Mutating an antibody Fv against a UPF0102 protein

The target was UPF0102 protein AUK58_02385 from Candidatus Moranbacteria.

Target sequence: MAKFFVQSLVGSLGEEIGCRYLREKGYKILTTNYCNTLGRRLGEIDIVAEKKKEIVFVEVKTRLGKKEDVIVPEANITKAKLHKLERIASCYLREKNCQTRTYYFDALAIIYDADIKKAFVRHLDHIFL

Starting heavy and light chains, each numbered sequentially: VH: QVQLVESGPGLVQPSQSLSITCTVSGFSLDDYIFHWVRQSPGKGLEWLGVIRAYGLVRYNAAFISRLSITKDNSKSQVFFKMNSLQPNDTAVYYCDRREYNNPQFEYWGQGTLVTVSA VL: DVLMTQSPLSLPVSLGDQASISCRSSQTLSRSRSSRALEWYLQKPGQSPKLLIYKVSIVDYGVPDRFSGSGSGTDFTLKISRVEAEDLGVYYCFQGFMAPRTFGGGTKLEIK

Modelled complex:
């Protein structure tokens, strides 16, 4: 119970930190927590952003920890998760009439140090094409 | 076990369309993504596009106006179509199967030579 | 498009030599230096390209351990510690970080 509640708070904090990070890097945030609106719910995309007319679908992974804990190997993103992200992204592109736009999938690995109230962000660009 | 076989016309006349079929065996098409690549003496290896799971297709912008990639899961086939061929489209055309973020099981077909007559 | 520039274009060697092939990208292939999208291929005459190394430095299954890859940012290197006859052919670097995906121009490894 307490572990589940803490993970929910950490997730919300991570999305906020992720949006701030992306804005500082010149991205425009298009939406957060996008879910498909028709049919069976496929899941959600944490952040949809744009830079230089390119759409970026961003997965955010956040943990409490210390700076030395910032490691997000690509192996942590499962094949099943990638398939789900692609299905949801396809819905977004169709819904927004953006099927011909260039798009990418990115990941943000965030470690939040609650003791010093700092976040450490690793940005993995274009995790697959 | 895993096989990819490109099947194409060999010779194409200028301004005609090219159709190539990549026939695969040993797996479901929805589990993988398929790239199309061609190789010519003048331009080397060129990436043409990709078909991904669940309907996402991406084309190289230089070809987007004349290129179509589709698939049929029930036939275990990926289809490549390119319109308005010219002699400089002469190349060996490959299909290439990949997994997401893990190229460990990448397989290229043997390729099919397509010659556009002058 | 990301330009992938290989050098040398031709690399004559004797069997048993070390070989080193360079690839430079016109842009950084990752902000995090993970360079997940940099790969090396070997194409032998009459064959399709075959993956040797992916994610800069991971040797593909079945590829001999005399092959290694390294690099970061824009500069990447393929090394062969002891060239064997089966290693002869054209080597290509490849980036899948930016669309369109692009290949280097090739380096022909050949006998002196």

All structures and outcomes here are computed predictions, and none has been tested experimentally.

The first variant made two mutations in CDR-H2 of the starting design, which served as the template: heavy L56E and R58H. Heavy L56 had rested against target E86, S90 and Y103, while heavy R58 lay along target Y103 and hydrogen-bonded to its backbone. Predicted binding was reduced. The variant had no reliable pose, but a glutamate beside target E86 could plausibly repel it. The template was kept.

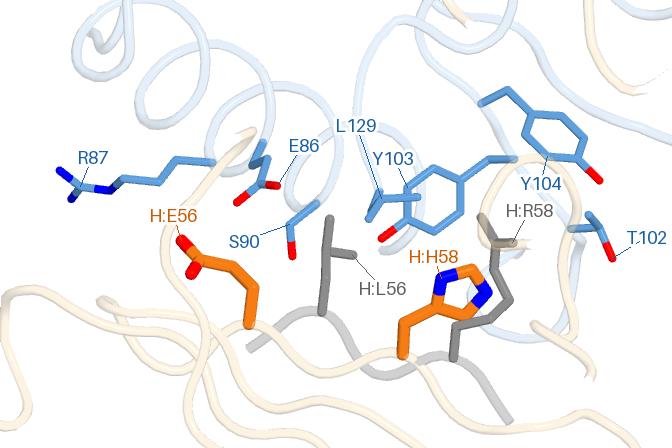
Heavy L56E and R58H near target E86, S90 and Y103, with old side chains in gray, new ones in orange and target residues in blue. These views use one predicted model apiece and draw its polar contacts as dashes; only those that persist from model to model count as bonds in the text.

The next variant paired heavy L56E with heavy Y54M, replacing a CDR-H2 tyrosine that had leaned on target H83 and R87. With these introduced, binding was expected to weaken, and the template stayed. Again the pose was uncertain. Both variants carrying L56E had fallen behind, which fits charge repulsion, although neither tested it alone.

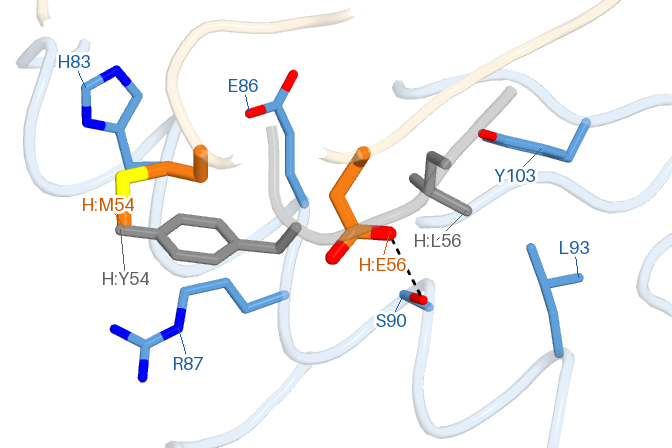
Heavy Y54M and L56E near target H83, E86, R87 and S90.

On the light chain, R31M in CDR-L1 was combined with F97A in CDR-L3. Light R31 had formed a salt bridge with target D125. Light F97 had covered target D125 and H126, with a backbone hydrogen bond to the latter. Modelling suggested poorer binding, so neither was kept. No dependable pose emerged, but methionine lacks the charge and alanine lacks the ring, so either loss could have mattered.

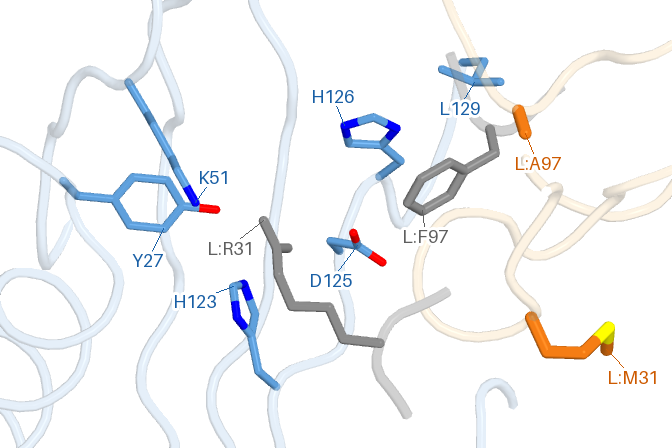
Light R31M and F97A near target D125 and H126.

Heavy R52A and L56T came next, with light S32L. Heavy R52, in CDR-H2, had made a salt bridge to target E86, touched F128 and L129, and hydrogen-bonded to the L129 backbone. Heavy L56 had lain against target E86, S90 and Y103, while light S32 in CDR-L1 only grazed target L124. Together the mutations had little effect on predicted binding, and the template stood. The pose was unresolved, but the result hinted that the arginine was dispensable despite its many contacts.

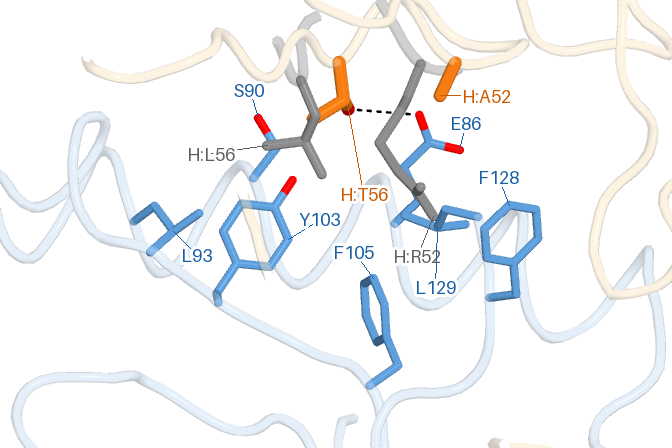
Heavy R52A and L56T near target E86, S90, Y103 and F128.

Heavy Y100K was then tried with light R31S, at the arginine paired with target D125. Heavy Y100, in CDR-H3, had nestled among target L82, H83, E86 and F128 and hydrogen-bonded to E86. The predicted call was worse, and both were dropped. With no trustworthy pose, one can only infer that lysine suited the nonpolar L82 and F128 poorly, or that the salt bridge was missed.

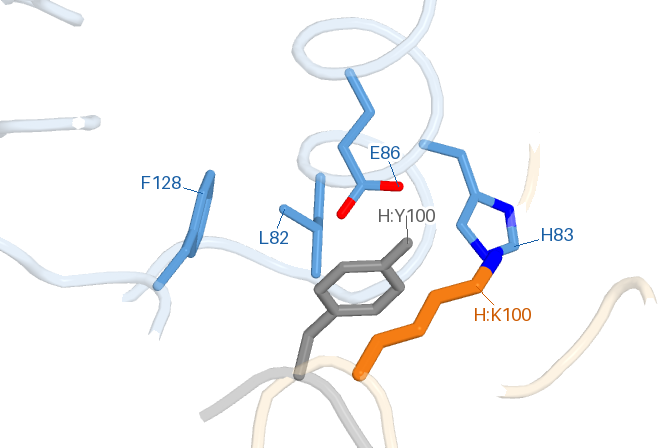
Heavy Y100K near target L82, H83, E86 and F128.

Another variant combined heavy Y54D with light R31Q and G96R. The tyrosine had contacted target H83 and R87, the arginine had paired with target D125, and the CDR-L3 glycine had just brushed target L129. Predicted binding fell, leaving the template in place. The pose was again unreliable. All three replacements of light R31 had now accompanied a decline, suggesting that its charge helped this template, though other mutations came along each time.

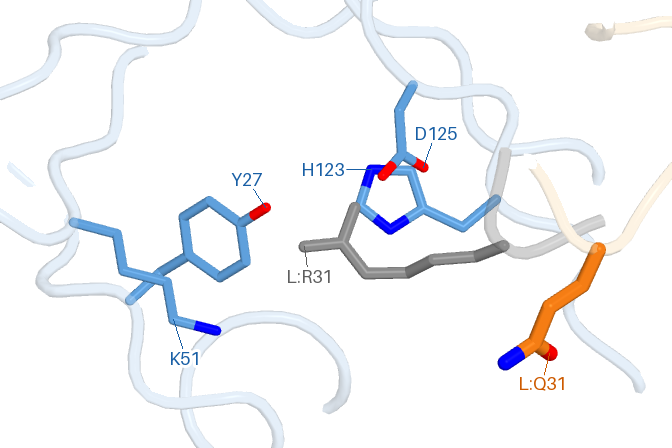
Light R31Q near target H123 and D125, with the variant laid onto the earlier design's pose.

Heavy N101F in CDR-H3 and light S32V altered two marginal contacts. The asparagine had skimmed target L82, I127 and F128, and the serine target L124. With both introduced, binding was expected to stay about the same, and neither was adopted. No firm pose showed whether the more hydrophobic side chains reached those nonpolar neighbours.

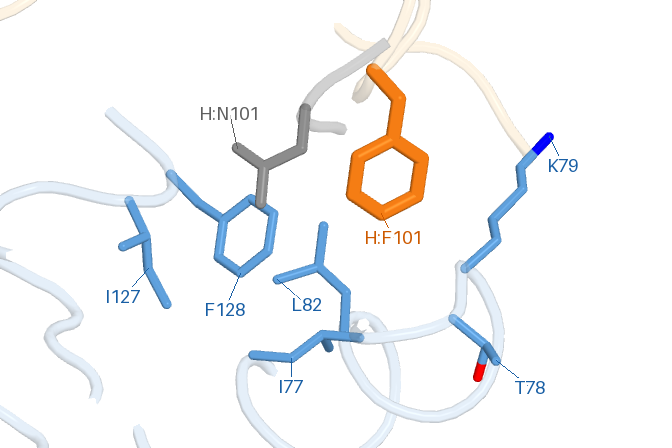
Heavy N101F near target L82, I127 and F128.

Light R36Q, at a CDR-L1 position with no consistent target contact, was paired with light F97V, at the ring over target D125 and H126. The computation pointed to poorer binding, and the template was retained. The pose could not be trusted, but both smaller replacements for F97 had now appeared in weaker variants, so an aromatic ring may suit that spot.

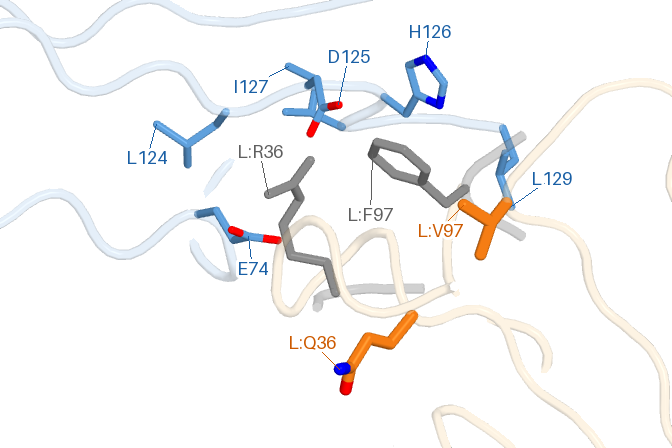
Light R36Q and F97V near target D125, H126 and L129.

Heavy R58L was next combined with light A99I in CDR-L3. Heavy R58 had lain on target Y103 and hydrogen-bonded to its backbone, while light A99 had offered only a backbone hydrogen bond to target Y104. The pair greatly improved predicted binding and became the template. Heavy L58 gave up the hydrogen bond but settled against target T102 and Y103. Light I99 kept its backbone bond and added side-chain contact with target T102 and Y104. Elsewhere, heavy R52 left target L129 and bonded to the F128 backbone, and heavy Y100 lost touch with F128. Added nonpolar packing along this target strand is a likely explanation, although the two mutations' shares cannot be separated.

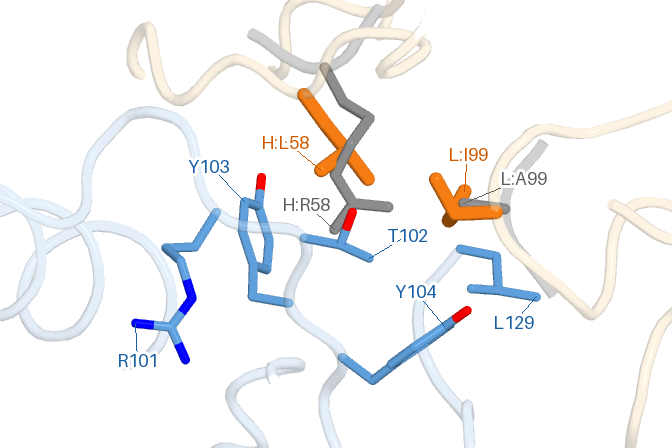
Heavy R58L and light A99I near target T102, Y103 and Y104.

On the new template, light F97Y was tried with light A37G. The phenylalanine had covered target D125 and H126, and the CDR-L1 alanine had no lasting contact. The predicted call was no real difference, so neither was carried forward. Light Y97 preserved the old contacts and added a hydrogen bond to target D125, light G37 stayed clear of the target, and light R31 picked up target H123. The ring's role seemed preserved, with no evident benefit from the hydroxyl.

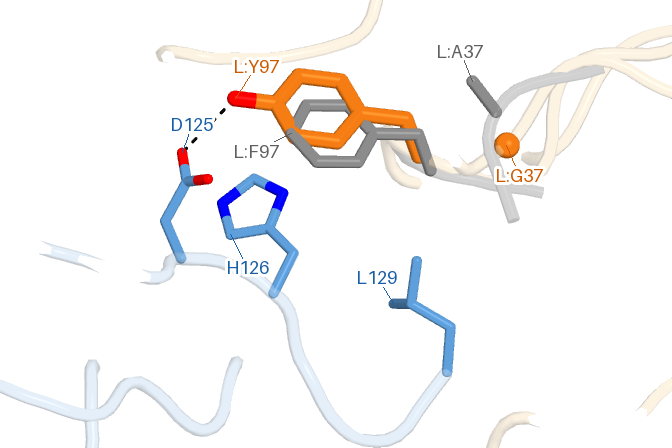
Light A37G and F97Y near target D125, H126 and L129.

The following variant carried heavy D30E and Y100V with light R101Q. Heavy D30 in CDR-H1 had grazed target H83, and light R101 in CDR-L3 had grazed target L129. Heavy Y100 had touched target L82 and E86, hydrogen-bonding to the latter. Predicted binding was essentially unchanged, and so the template remained. Heavy V100 contacted target L82 and F128, heavy E30 drifted free, light Q101 still skimmed target L129, and light R36 gained contact with it. Nonpolar packing may have offset the lost bond to E86.

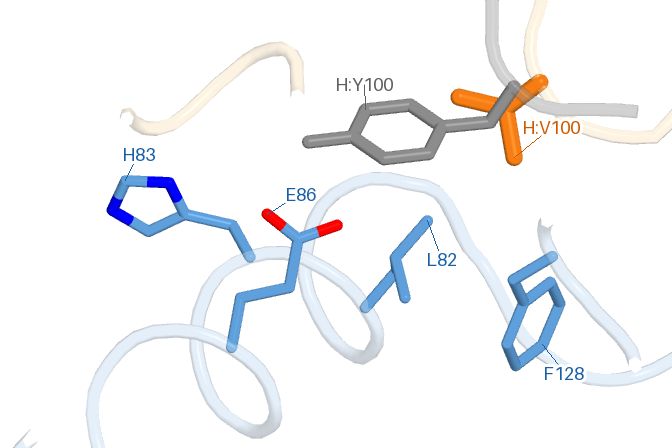
Heavy Y100V near target L82, E86 and F128.

Heavy I33T and L58F followed. Heavy I33, in CDR-H1, had no persistent contact, whereas heavy L58 had rested on target T102 and Y103. With these two, binding was expected to weaken sharply, and they were discarded. Heavy T33 made no steady contact either, and F58 kept only target Y103. Heavy V57 lost its backbone hydrogen bond to Y103, and framework residue heavy I64 lost target T100. New contacts with target H83, H123 and L129 evidently did not compensate. The bulky ring may have pushed CDR-H2 off the strand, though I33T could also have disturbed the binder's own packing.

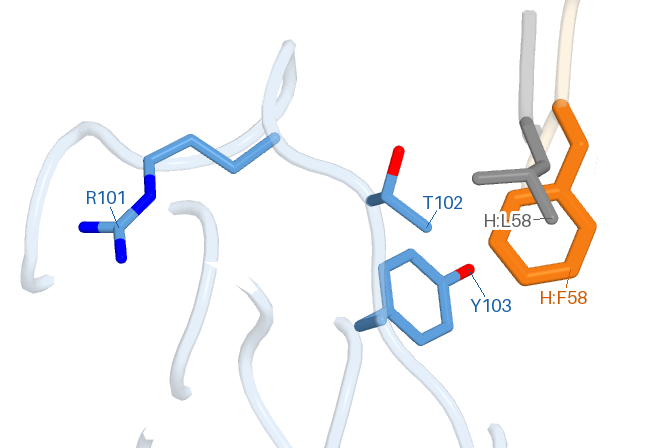
Heavy L58F near target R101, T102 and Y103.

Heavy Y54A was then paired with heavy L58Q. The tyrosine had leaned on target H83 and R87, and the leucine on target T102 and Y103. Modelling suggested better binding, and this variant became the template. Heavy A54 kept H83 and formed a backbone hydrogen bond to target E86. Heavy Q58 lay on target Y103 and restored the bond to its backbone that arginine had once made, while light S32 gained contact with target L124. Alanine may have let the loop approach the helix more closely, which the longer methionine or the acidic aspartate tried earlier might not allow. Either mutation could account for the gain.

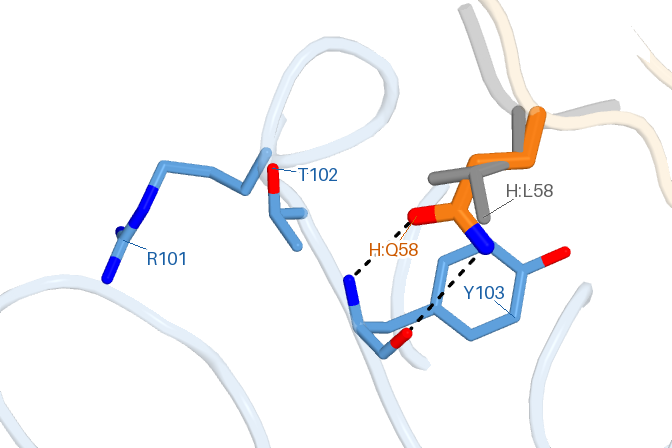
Heavy L58Q near target R101, T102 and Y103.

Heavy R52L was combined with light F97Y and R101L. Heavy R52 had held its salt bridge to target E86, light F97 had covered target D125 and H126, and light R101 had rested on target L129. The trio improved predicted binding and was adopted. Heavy L52 still touched E86, which gained backbone hydrogen bonds from heavy A53 and G55 and contact with A54, while losing heavy Y100. Light Y97 again bonded to target D125, light L101 only brushed L129, and light M98 left target H126. Removing the arginine may have freed E86 to engage the loop backbone, consistent with the earlier tolerance of R52A. None of the three was tested alone.

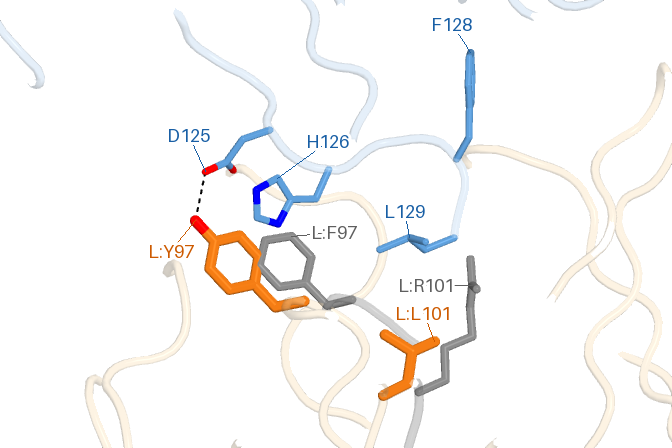
Light F97Y and R101L near target D125, H126 and L129.

This was the best design overall, with a confidently modelled interface and far better predicted binding than the start. It carried heavy R52L, Y54A and R58Q and light F97Y, A99I and R101L.

Final sequences: VH: QVQLVESGPGLVQPSQSLSITCTVSGFSLDDYIFHWVRQSPGKGLEWLGVILAAGLVQYNAAFISRLSITKDNSKSQVFFKMNSLQPNDTAVYYCDRREYNNPQFEYWGQGTLVTVSA VL: DVLMTQSPLSLPVSLGDQASISCRSSQTLSRSRSSRALEWYLQKPGQSPKLLIYKVSIVDYGVPDRFSGSGSGTDFTLKISRVEAEDLGVYYCFQGYMIPLTFGGGTKLEIK

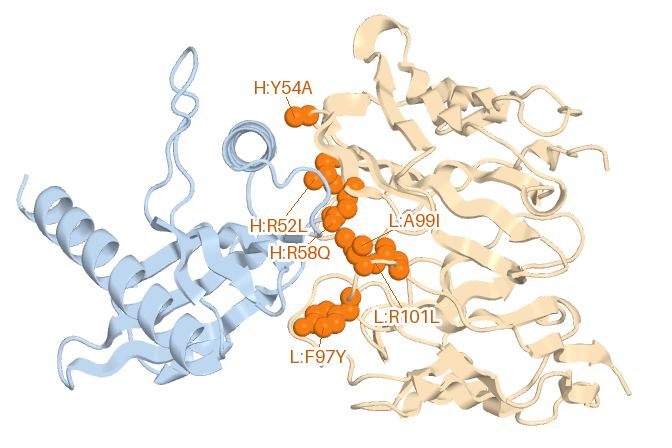
The whole final complex, with the target pale blue, the binder pale orange and side chains that differ from the start as orange spheres.

The predictions favor a binder that holds three patches of this target. On the helix bearing H83 and E86, they favor a compact CDR-H2, with leucine at heavy 52 and 56 and alanine at heavy 54, so that backbone groups from heavy 53 to 56 can hydrogen-bond to E86. Along target T102 to Y104, they favor backbone bonds from heavy 57 and light 99, isoleucine at light 99, and glutamine or leucine at heavy 58. Over target D125 and H126, they favor an aromatic ring at light 97. Nearby, tyrosine or valine at heavy 100 can cover target L82 and F128.

The predictions disfavor acids at heavy 54 or 56, rings at heavy 58, lysine at heavy 100 and small side chains at light 97. They also argue for keeping light R31, although it was not among the final contacts. Because every variant combined mutations, each preference remains an inference.